The starting design is a nanobody modelled against a plasmid stabilization protein from Acidobacteriota. No binder here has been made or tested, so every structure and binding effect is a prediction.

Target sequence: MRIRFLSLANREVDDAVQWYEAREEGLSREFLDELDRVVRLVRRYPFAGMQIEPDVRRFLFTRFPYSLIYGIDEETIVVIAVASQHREPTYWSDRI

Starting nanobody: EVQLVESGGGLVQAGGSLRLSCVASGIIVRDYPMAWYRQPPGNERDWVATIMRKVTDYADSVKGRFTVSRDNAKNTLYLQMNSLEPEDTATYYCWDRAHEIWGQGTLVTVSS

Structure prediction before any mutation:
């Protein structure tokens, strides 16, 4: 399936990359590798994420305290958020 | 099945300290995130601290006062709480990200 990131989701990726790079050399690359793994899994298995709202699913990053929040629109996966665990569970709800 | 058991809660005066423990009955994945949350009376669960590998992160309200750590040999997660305030009164929960499970909670009451 195709995949598209909302601009706010892209900013969340950039923020996470900066945060991890500041903490440990090479950790931001591991974060991006985990993101890429999750994206590939969701593209192949769009319903693998746990349904948390009508039309919204969550797939956990196992190695990092983040989740992919996404919806499915026709043949496109829309990434609504790359959500840190410490944020409110539904903080992204105004993006849909 | 992984089960998490918190302990170490109790009544403490403001300015005091407590150390919470969370013992896992299964394998804690050593490098994967584990976290402490807390639920004040009548409120929702709030994030407190996360440990992933050696990287730790804290809510602003506890930074500098609380320290999360773990002992992989004992399958145990710790929360050292110093300079406790009445606003720290809550049930404290351990969270295992890999299995998406909660412990039963341990109550911390901080009196003024």
């Amino acid at each position: 399936m195709r995949i598209r990131f909302l601009s706010l989701a892209n900013r969340e990726v950039d923020d996470a990359v900066q945060w991890y790079e500041a903490r440990e050399e090479g950790l931001s690359r591991e974060f991006l590798d985990e993101l890429d793994r999750v994206v590939r899994l969701v593209r192949r298995y769009p319903f693998a994420g746990m349904q948390i709202e009508p039309d919204v699913r969550r797939f956990l990053f196992t190695r990092f305290p983040y989740s992919l929040i996404y919806g499915i629109d026709e043949e496109t996966i829309v990434v609504i958020a790359v959500a840190s665990q410490h944020r409110e569970p539904t903080y992204w709800s105004d993006r849909i | 099945e992984v089960q998490l058991v918190e302990s170490g809660g109790g009544l403490v005066q403001a300015g005091g300290s407590l150390r919470l423990s969370c013992v896992a009955s299964g394998i804690i994945v050593r490098d994967y995130p584990m976290a402490w949350y807390r639920q004040p009376p009548g409120n929702e669960r709030d994030w407190v601290a996360t440990i992933m590998r050696k990287v730790t992160d804290y809510a602003d309200s506890v930074k500098g006062r609380f320290t999360v750590s773990r002992d992989n040999a004992k399958n145990t997660l710790y929360l050292q709480m110093n300079s406790l305030e009445p606003e720290d009164t809550a049930t404290y929960y351990c969270w295992d990200r890999a299995h998406e499970i909660w412990g039963q909670g341990t109550l911390v009451t901080v009196s003024s």

Numbering runs sequentially along each chain, and residues are the binder's unless marked as the target's. In CDR1, Tyr32 and Pro33 lie on the target loop from Thr62 to Pro65. In CDR2, Met52, Val55 and Asp57 cover a largely helical patch around target Trp19 and Tyr20, while Arg53 pairs with target Glu24 and Glu30. In CDR3, Arg97 hydrogen-bonds to the target's backbone, and Glu100 meets target Arg58 and Leu60. Framework residues Tyr37 and Trp47 reach target Gln85 and His86. Each round alters the best design so far, called the incumbent, and is judged against it.

Round 1. How do the CDR1 replacements Pro33 to Ala and Ala35 to Leu affect the bound state?

Result: It is predicted to be destabilised, so the starting design stays. Pro33 rests on target Arg63, Phe64 and Pro65, and Ala35 grazes target Gln85. The variant cannot be placed reliably. Losing proline's rigid ring or crowding position 35 could each be responsible.

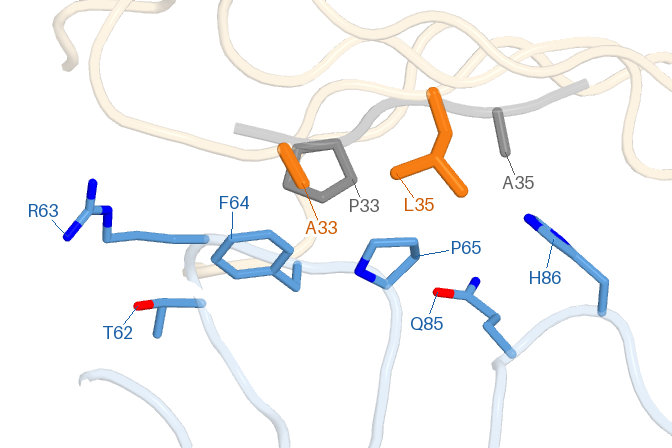
Pro33 to Ala and Ala35 to Leu near target Arg63, Phe64, Pro65 and Gln85, with old side chains gray, new ones orange and target residues blue. In every panel, a dashed line is a polar contact in that particular model; a bond that most other predictions lack is treated as absent in the text.

Round 2. Would Ala35 to Gly with Met52 to Leu compromise the binder's hold?

Result: Unlikely; the predicted hold tightens, and both replacements carry forward. Met52 touches target Tyr20, Leu27 and Phe64, whereas Leu52 keeps only Phe64, and Gly35 has no lasting contact. Leucine's lower flexibility may help, but the contacts do not explain the gain.

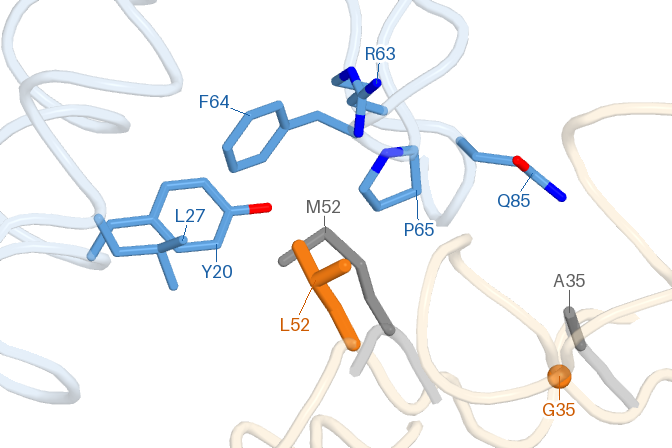
Met52 to Leu and Ala35 to Gly, with target Tyr20, Leu27, Phe64 and Gln85.

Round 3. Should Pro33 to Leu with Leu52 to Phe bind worse than the incumbent?

Result: Yes, far worse by prediction. Both original residues lean on target Phe64, and with both enlarged no dependable pose emerges. There may be little spare room around that ring.

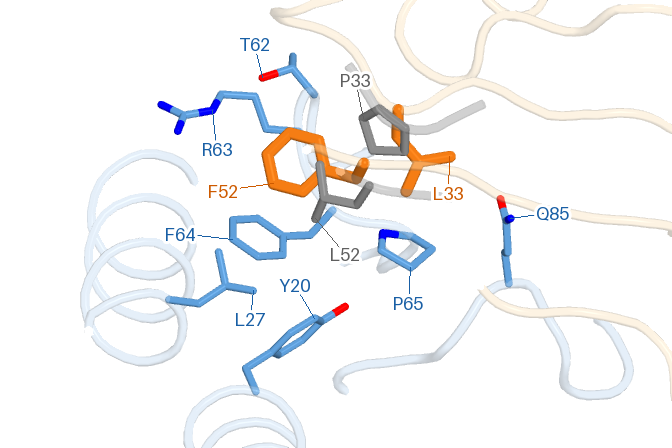
Pro33 to Leu and Leu52 to Phe, with target Tyr20, Arg63, Phe64 and Pro65.

Round 4. Does Leu52 to Phe alone make a weaker binder?

Result: Yes, the modelled binder is much weaker. Leucine's fit against target Phe64 gives way to an uncertain pose. This replacement is enough to do the damage, probably because a broad, rigid ring does not fit, so round 3 says little about Leu33.

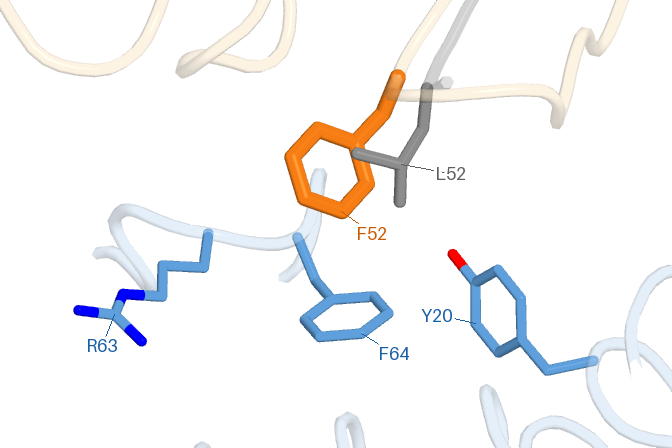
Leu52 to Phe, with target Tyr20, Arg63 and Phe64.

Round 5. Are Asp57 to Leu and Glu100 to Leu tolerated without loss of affinity?

Result: No, predicted affinity falls sharply. Asp57 lies against target Trp19 and Glu100 against target Leu60. Leucine might seem suited to such hydrophobic neighbours, yet the variant finds no reliable placement. One or both acids may contribute more than packing.

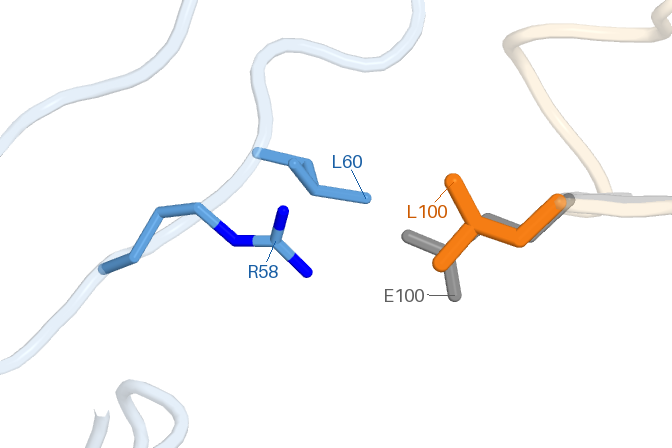
Glu100 to Leu near target Arg58 and Leu60, with the variant laid onto the earlier design's pose.

Round 6. What do Val55 to Phe and Thr56 to Ser, in CDR2, do to the bound state?

Result: They strongly destabilise it in the model. Val55 nestles against target Trp19, Arg23 and Leu27, while Thr56 only brushes Trp19. The new pose is uncertain. Excess bulk against the helical patch is plausible, though the serine cannot be cleared.

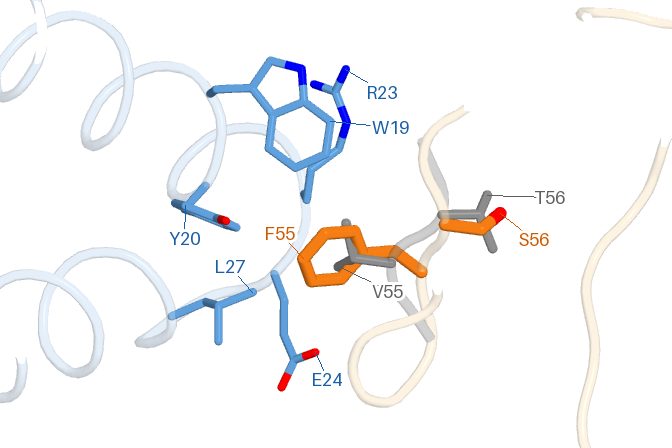
Val55 to Phe and Thr56 to Ser, with target Trp19, Arg23 and Leu27.

Round 7. Would Arg97 to Phe, in CDR3, loosen the hold on the target?

Result: Unlikely; the hold is predicted to tighten, and Phe97 joins the incumbent. Arginine hydrogen-bonds to the backbone of target Phe61, Phe64 and Tyr66, and to target Ser67 and Gln85. Phenylalanine gives up those bonds and packs against target Pro65 and Gln85. Tyr37 and Trp95 lose their grip on target Gln85, but Leu52 gains target Tyr20, Ala98 gains target Thr62, and Glu100 pairs with target Arg58. Avoiding a partly buried charge may outweigh the lost bonds.

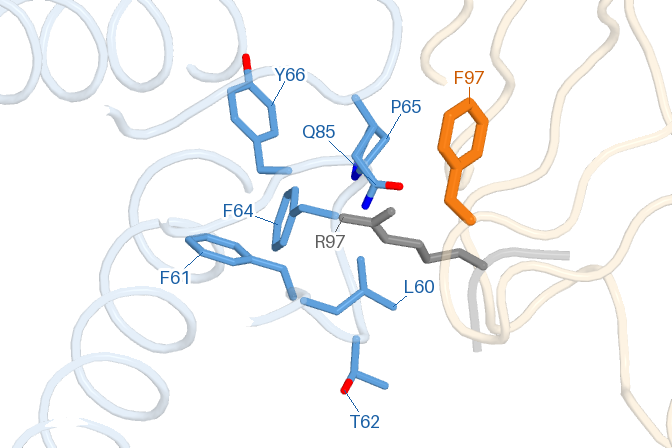
Arg97 to Phe, with target Phe61, Phe64, Pro65, Tyr66 and Gln85.

Round 8. Should the variant carrying Lys54 to Ser and Phe97 to Gln bind worse than the incumbent?

Result: Yes, it is expected to bind much worse. Ser54 hydrogen-bonds to target Glu24, which lysine only skims. Gln97 restores the backbone bonds that arginine made and also bonds to target Gln85. However, Tyr32 leaves target Thr62 and Leu52 leaves target Tyr20. Removing a positive charge near target Glu24 may be costly, but neither replacement is isolated.

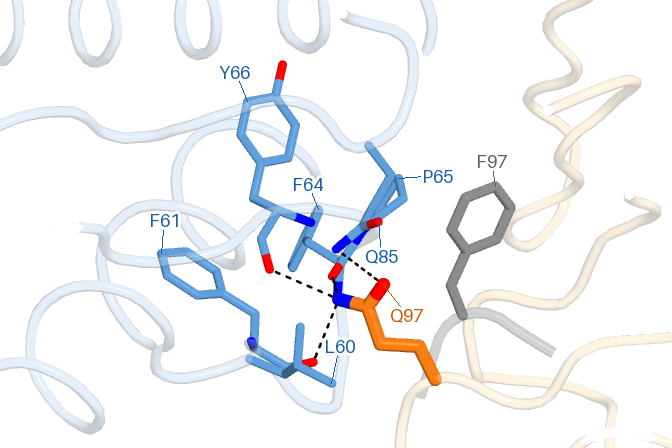
Phe97 to Gln, with target Leu60, Phe61, Phe64, Tyr66 and Gln85.

Round 9. Do Thr56 to Met and Trp95 to Tyr weaken the binder?

Result: No, they give a stronger predicted binder, and both are kept. Before and after, position 56 in CDR2 makes only glancing contact with target Trp19, as does position 95 in CDR3 with target Gln85. The contacts leave this gain unexplained.

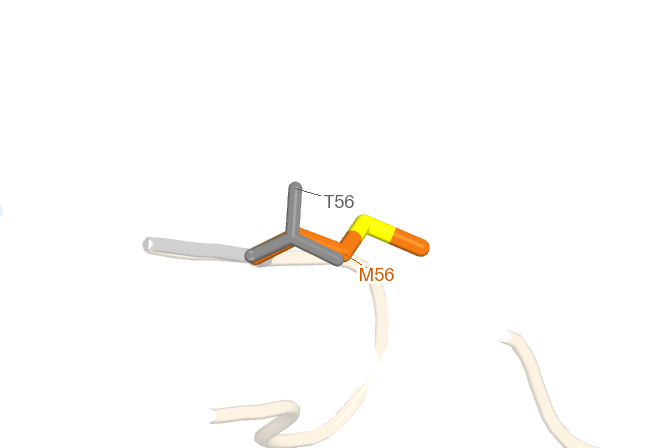
Thr56 to Met, with no target residue close enough to be drawn.

Round 10. Is affinity preserved with Met56 to Ser and Phe97 to Gln?

Result: No, much of the predicted affinity is lost. Ser56 skims target Trp19 just as methionine does. Gln97 keeps phenylalanine's packing partners and adds target Leu60 and the backbone bonds, while Tyr32 slips off target Thr62. Serine also appears at position 56 in round 6, which makes it suspect without proving it responsible.

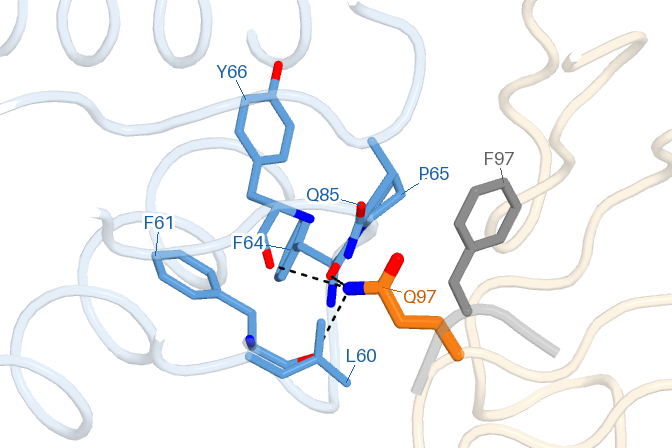
Phe97 to Gln, with target Leu60, Phe61, Phe64, Pro65 and Tyr66.

Round 11. How would you characterise the effect of Gly35 to Ala with Phe97 to Gln on the bound state?

Result: The modelled bound state is stabilised, and this variant becomes the incumbent. Gln97 touches target Leu60 and hydrogen-bonds to target Gln85 and the backbone of target Phe61, Phe64 and Tyr66. The restored Ala35 grazes target Gln85, which now also bonds to Trp47 and Thr50. Tyr32's packing on target Thr62 and Glu100's salt bridge are lost. A neutral amide may satisfy the backbone without burying a charge, but rounds 8 and 10 show that the outcome depends on the accompanying residues.

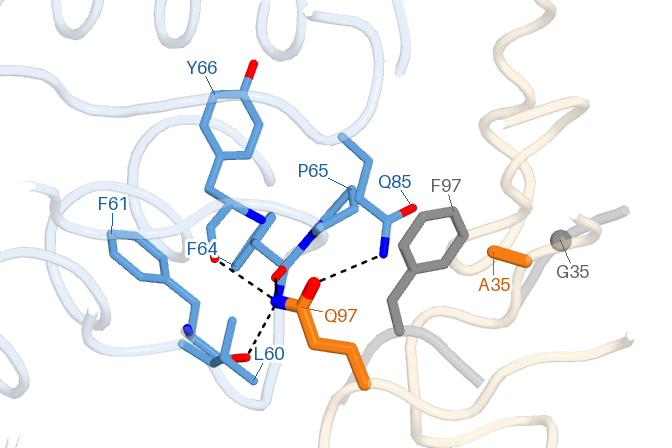
Phe97 to Gln and Gly35 to Ala, with target Leu60, Phe61, Phe64, Tyr66 and Gln85.

Round 12. Would Arg53 to Phe with Ala98 to Arg compromise the hold?

Result: Yes, severely, according to the prediction. Arg53 forms salt bridges with target Glu24 and Glu30, which phenylalanine cannot make, and Ala98 sits against target Thr62, where arginine may be too large. The variant has no trustworthy pose, and either replacement could be the cause.

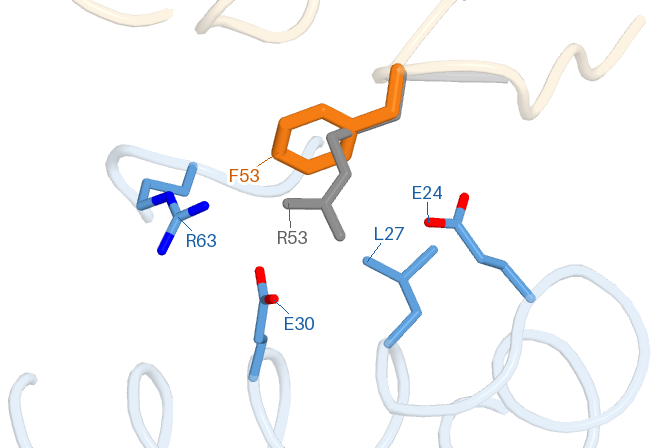
Arg53 to Phe, with target Glu24, Leu27, Glu30 and Arg63.

Round 13. Is Tyr32 to Phe with Asp57 to Gly expected to bind worse than the incumbent?

Result: Yes, far worse in the model. Tyr32 now only brushes target Thr62, whereas Asp57 rests on target Trp19 and hydrogen-bonds to target His86. The variant cannot be positioned with certainty. Glycine removes the side chain and may loosen CDR2, making it the likelier cause.

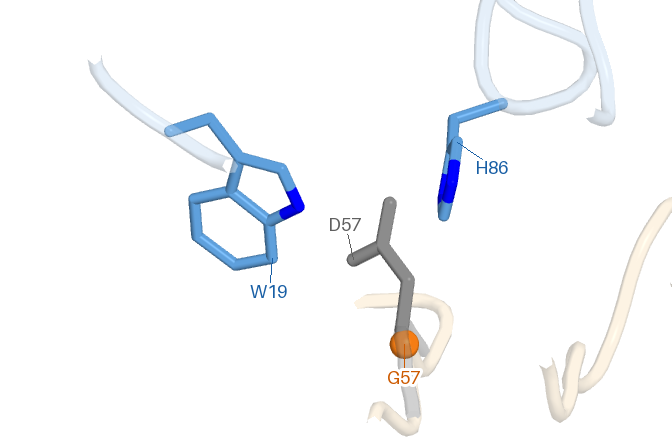
Asp57 to Gly, with target Trp19 and His86.

Round 14. Does Val55 to Ile make this a weaker binder?

Result: No, predicted binding is about the same, and the incumbent keeps valine. Both side chains lie against target Trp19 and Arg23. Isoleucine preserves valine's branched, hydrophobic shape, and its extra carbon apparently adds nothing useful.

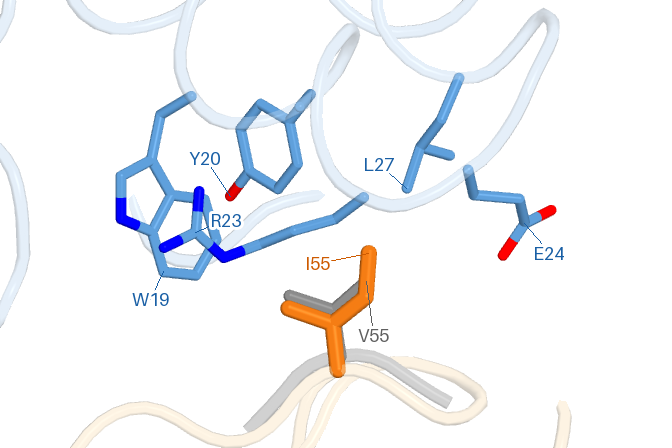
Val55 to Ile, with target Trp19, Arg23 and Leu27.

Round 15. Is Leu52 to Ile tolerated without loss of affinity?

Result: No, computed affinity drops steeply. Leucine touches target Tyr20 and Phe64, but isoleucine keeps only Phe64. Pro33 also loses target Pro65, which Gln97 picks up, and Trp47 loses target Gln85. Because the two residues are isomers, shape is the likely issue: branching nearer the backbone may shift the interface.

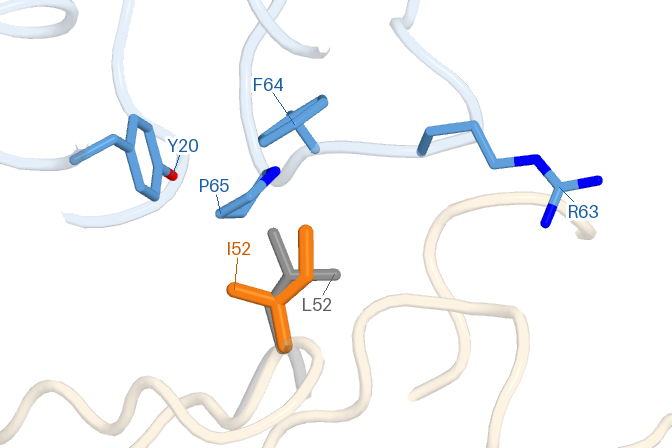
Leu52 to Ile, with target Tyr20, Phe64 and Pro65.

Round 16. What happens to the bound state with Pro33 to Asn and Ala35 to Tyr?

Result: It is predicted to be greatly destabilised, with no convincing pose. Polar asparagine replaces the ring lying on target Arg63, Phe64 and Pro65, and tyrosine brings bulk near target Gln85. As in round 1, the loss of proline and the enlargement of position 35 cannot be separated.

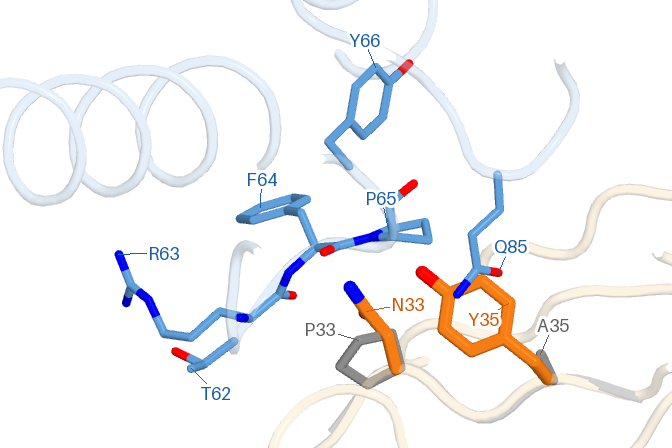
Pro33 to Asn and Ala35 to Tyr near target Phe64, Pro65 and Gln85, with the variant laid onto the earlier design's pose.

Round 17. Would Tyr58 to Asn with Gln97 to Trp undermine the hold?

Result: Yes, the predicted hold is far looser. Trp97 packs more widely, on target Leu60, Pro65, Tyr66 and Gln85, but lacks glutamine's bonds to target Gln85 and the Tyr66 backbone. Asn58 loses tyrosine's light touch on target His86, and neighbouring Asp57 loses its bond to that histidine. Tyr37 gains a bond to target Gln85, but the new contacts apparently do not compensate.

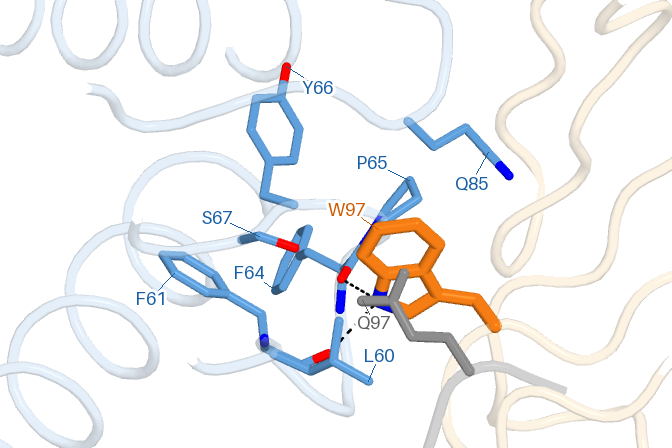
Gln97 to Trp, with target Leu60, Pro65, Tyr66 and Gln85.

Round 18. Should Thr50 to Lys with Tyr95 to Phe bind worse than the incumbent?

Result: Yes, the prediction is much worse, and the pose becomes unreliable. Thr50 sits on target Pro65 and hydrogen-bonds to target Gln85, while Tyr95 only skirts target Leu60 and Gln85. A long, charged lysine probably suits threonine's site poorly, though losing the tyrosine hydroxyl may also matter.

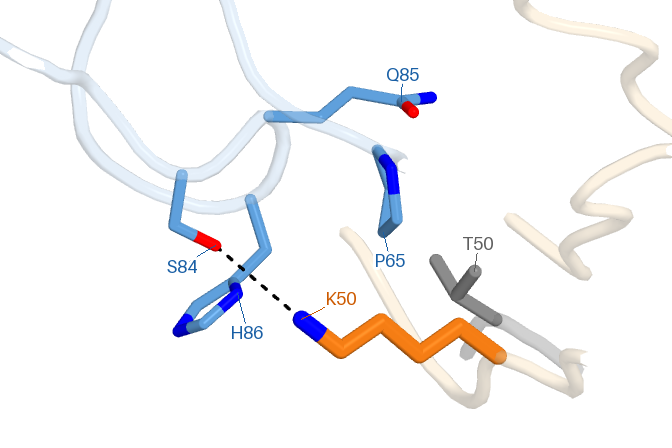
Thr50 to Lys, with target Pro65, Gln85 and His86.

Round 19. Do Tyr32 to Thr and Glu100 to Leu make a weaker binder?

Result: Yes, a far weaker one by prediction. Thr32 loses tyrosine's slight contact with target Thr62, while Leu100 meets target Leu60 just as glutamate does. Gln97 gains packing and Lys54 a backbone hydrogen bond with target Glu24, but Trp47 and Thr50 both lose their bonds to target Gln85. Disturbing that network may explain the loss.

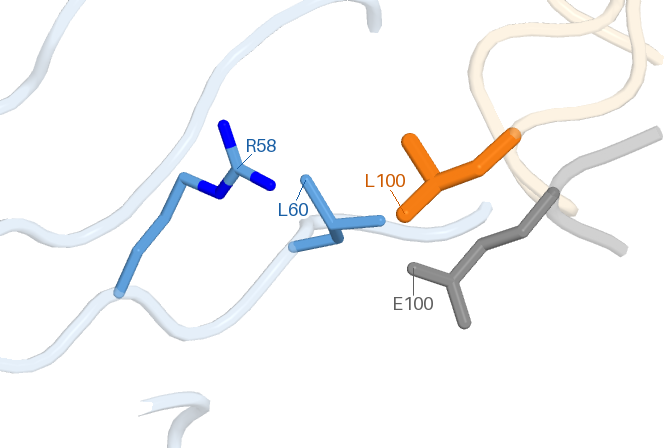
Glu100 to Leu, with target Arg58 and Leu60.

The best design overall comes from round 11. It differs from the start by Met52 to Leu, Thr56 to Met, Trp95 to Tyr and Arg97 to Gln, with Ala35 restored. It is predicted to bind far better than the start, and its interface is modelled with confidence.

Final nanobody: EVQLVESGGGLVQAGGSLRLSCVASGIIVRDYPMAWYRQPPGNERDWVATILRKVMDYADSVKGRFTVSRDNAKNTLYLQMNSLEPEDTATYYCYDQAHEIWGQGTLVTVSS

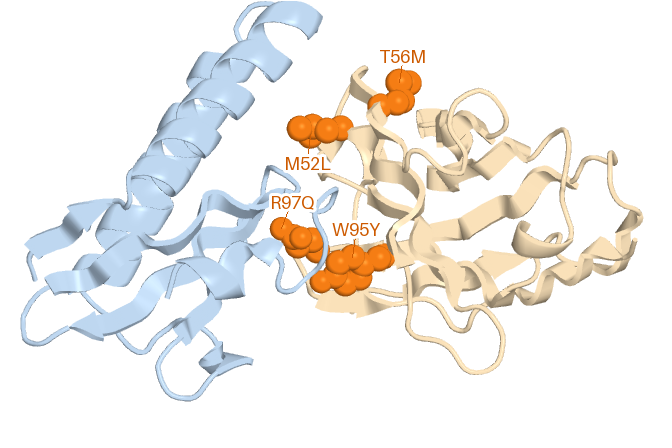
The whole final complex, with the target pale blue, the binder pale orange and the side chains that differ from the start as orange spheres.

Against this target, the predictions favor compact side chains around target Phe64 and Pro65: proline at 33, threonine at 50 and specifically leucine at 52, where phenylalanine and isoleucine each fare badly. Valine or isoleucine at 55 suits target Trp19 and Arg23. Position 97 does best uncharged, with phenylalanine improving on arginine, and glutamine, alongside Ala35 and Met56, bonding to the target's backbone in the best design.

The predictions also favor keeping the polar contacts: Arg53 with target Glu24 and Glu30, Asp57 with target His86, and Trp47, Thr50 and Gln97 with target Gln85. On the less certain evidence of paired replacements, they argue against bulk at 35, 55 and 98, lysine at 50, serine at 54 or 56, and leucine in place of Glu100. Extra contacts alone do not ensure better predicted binding.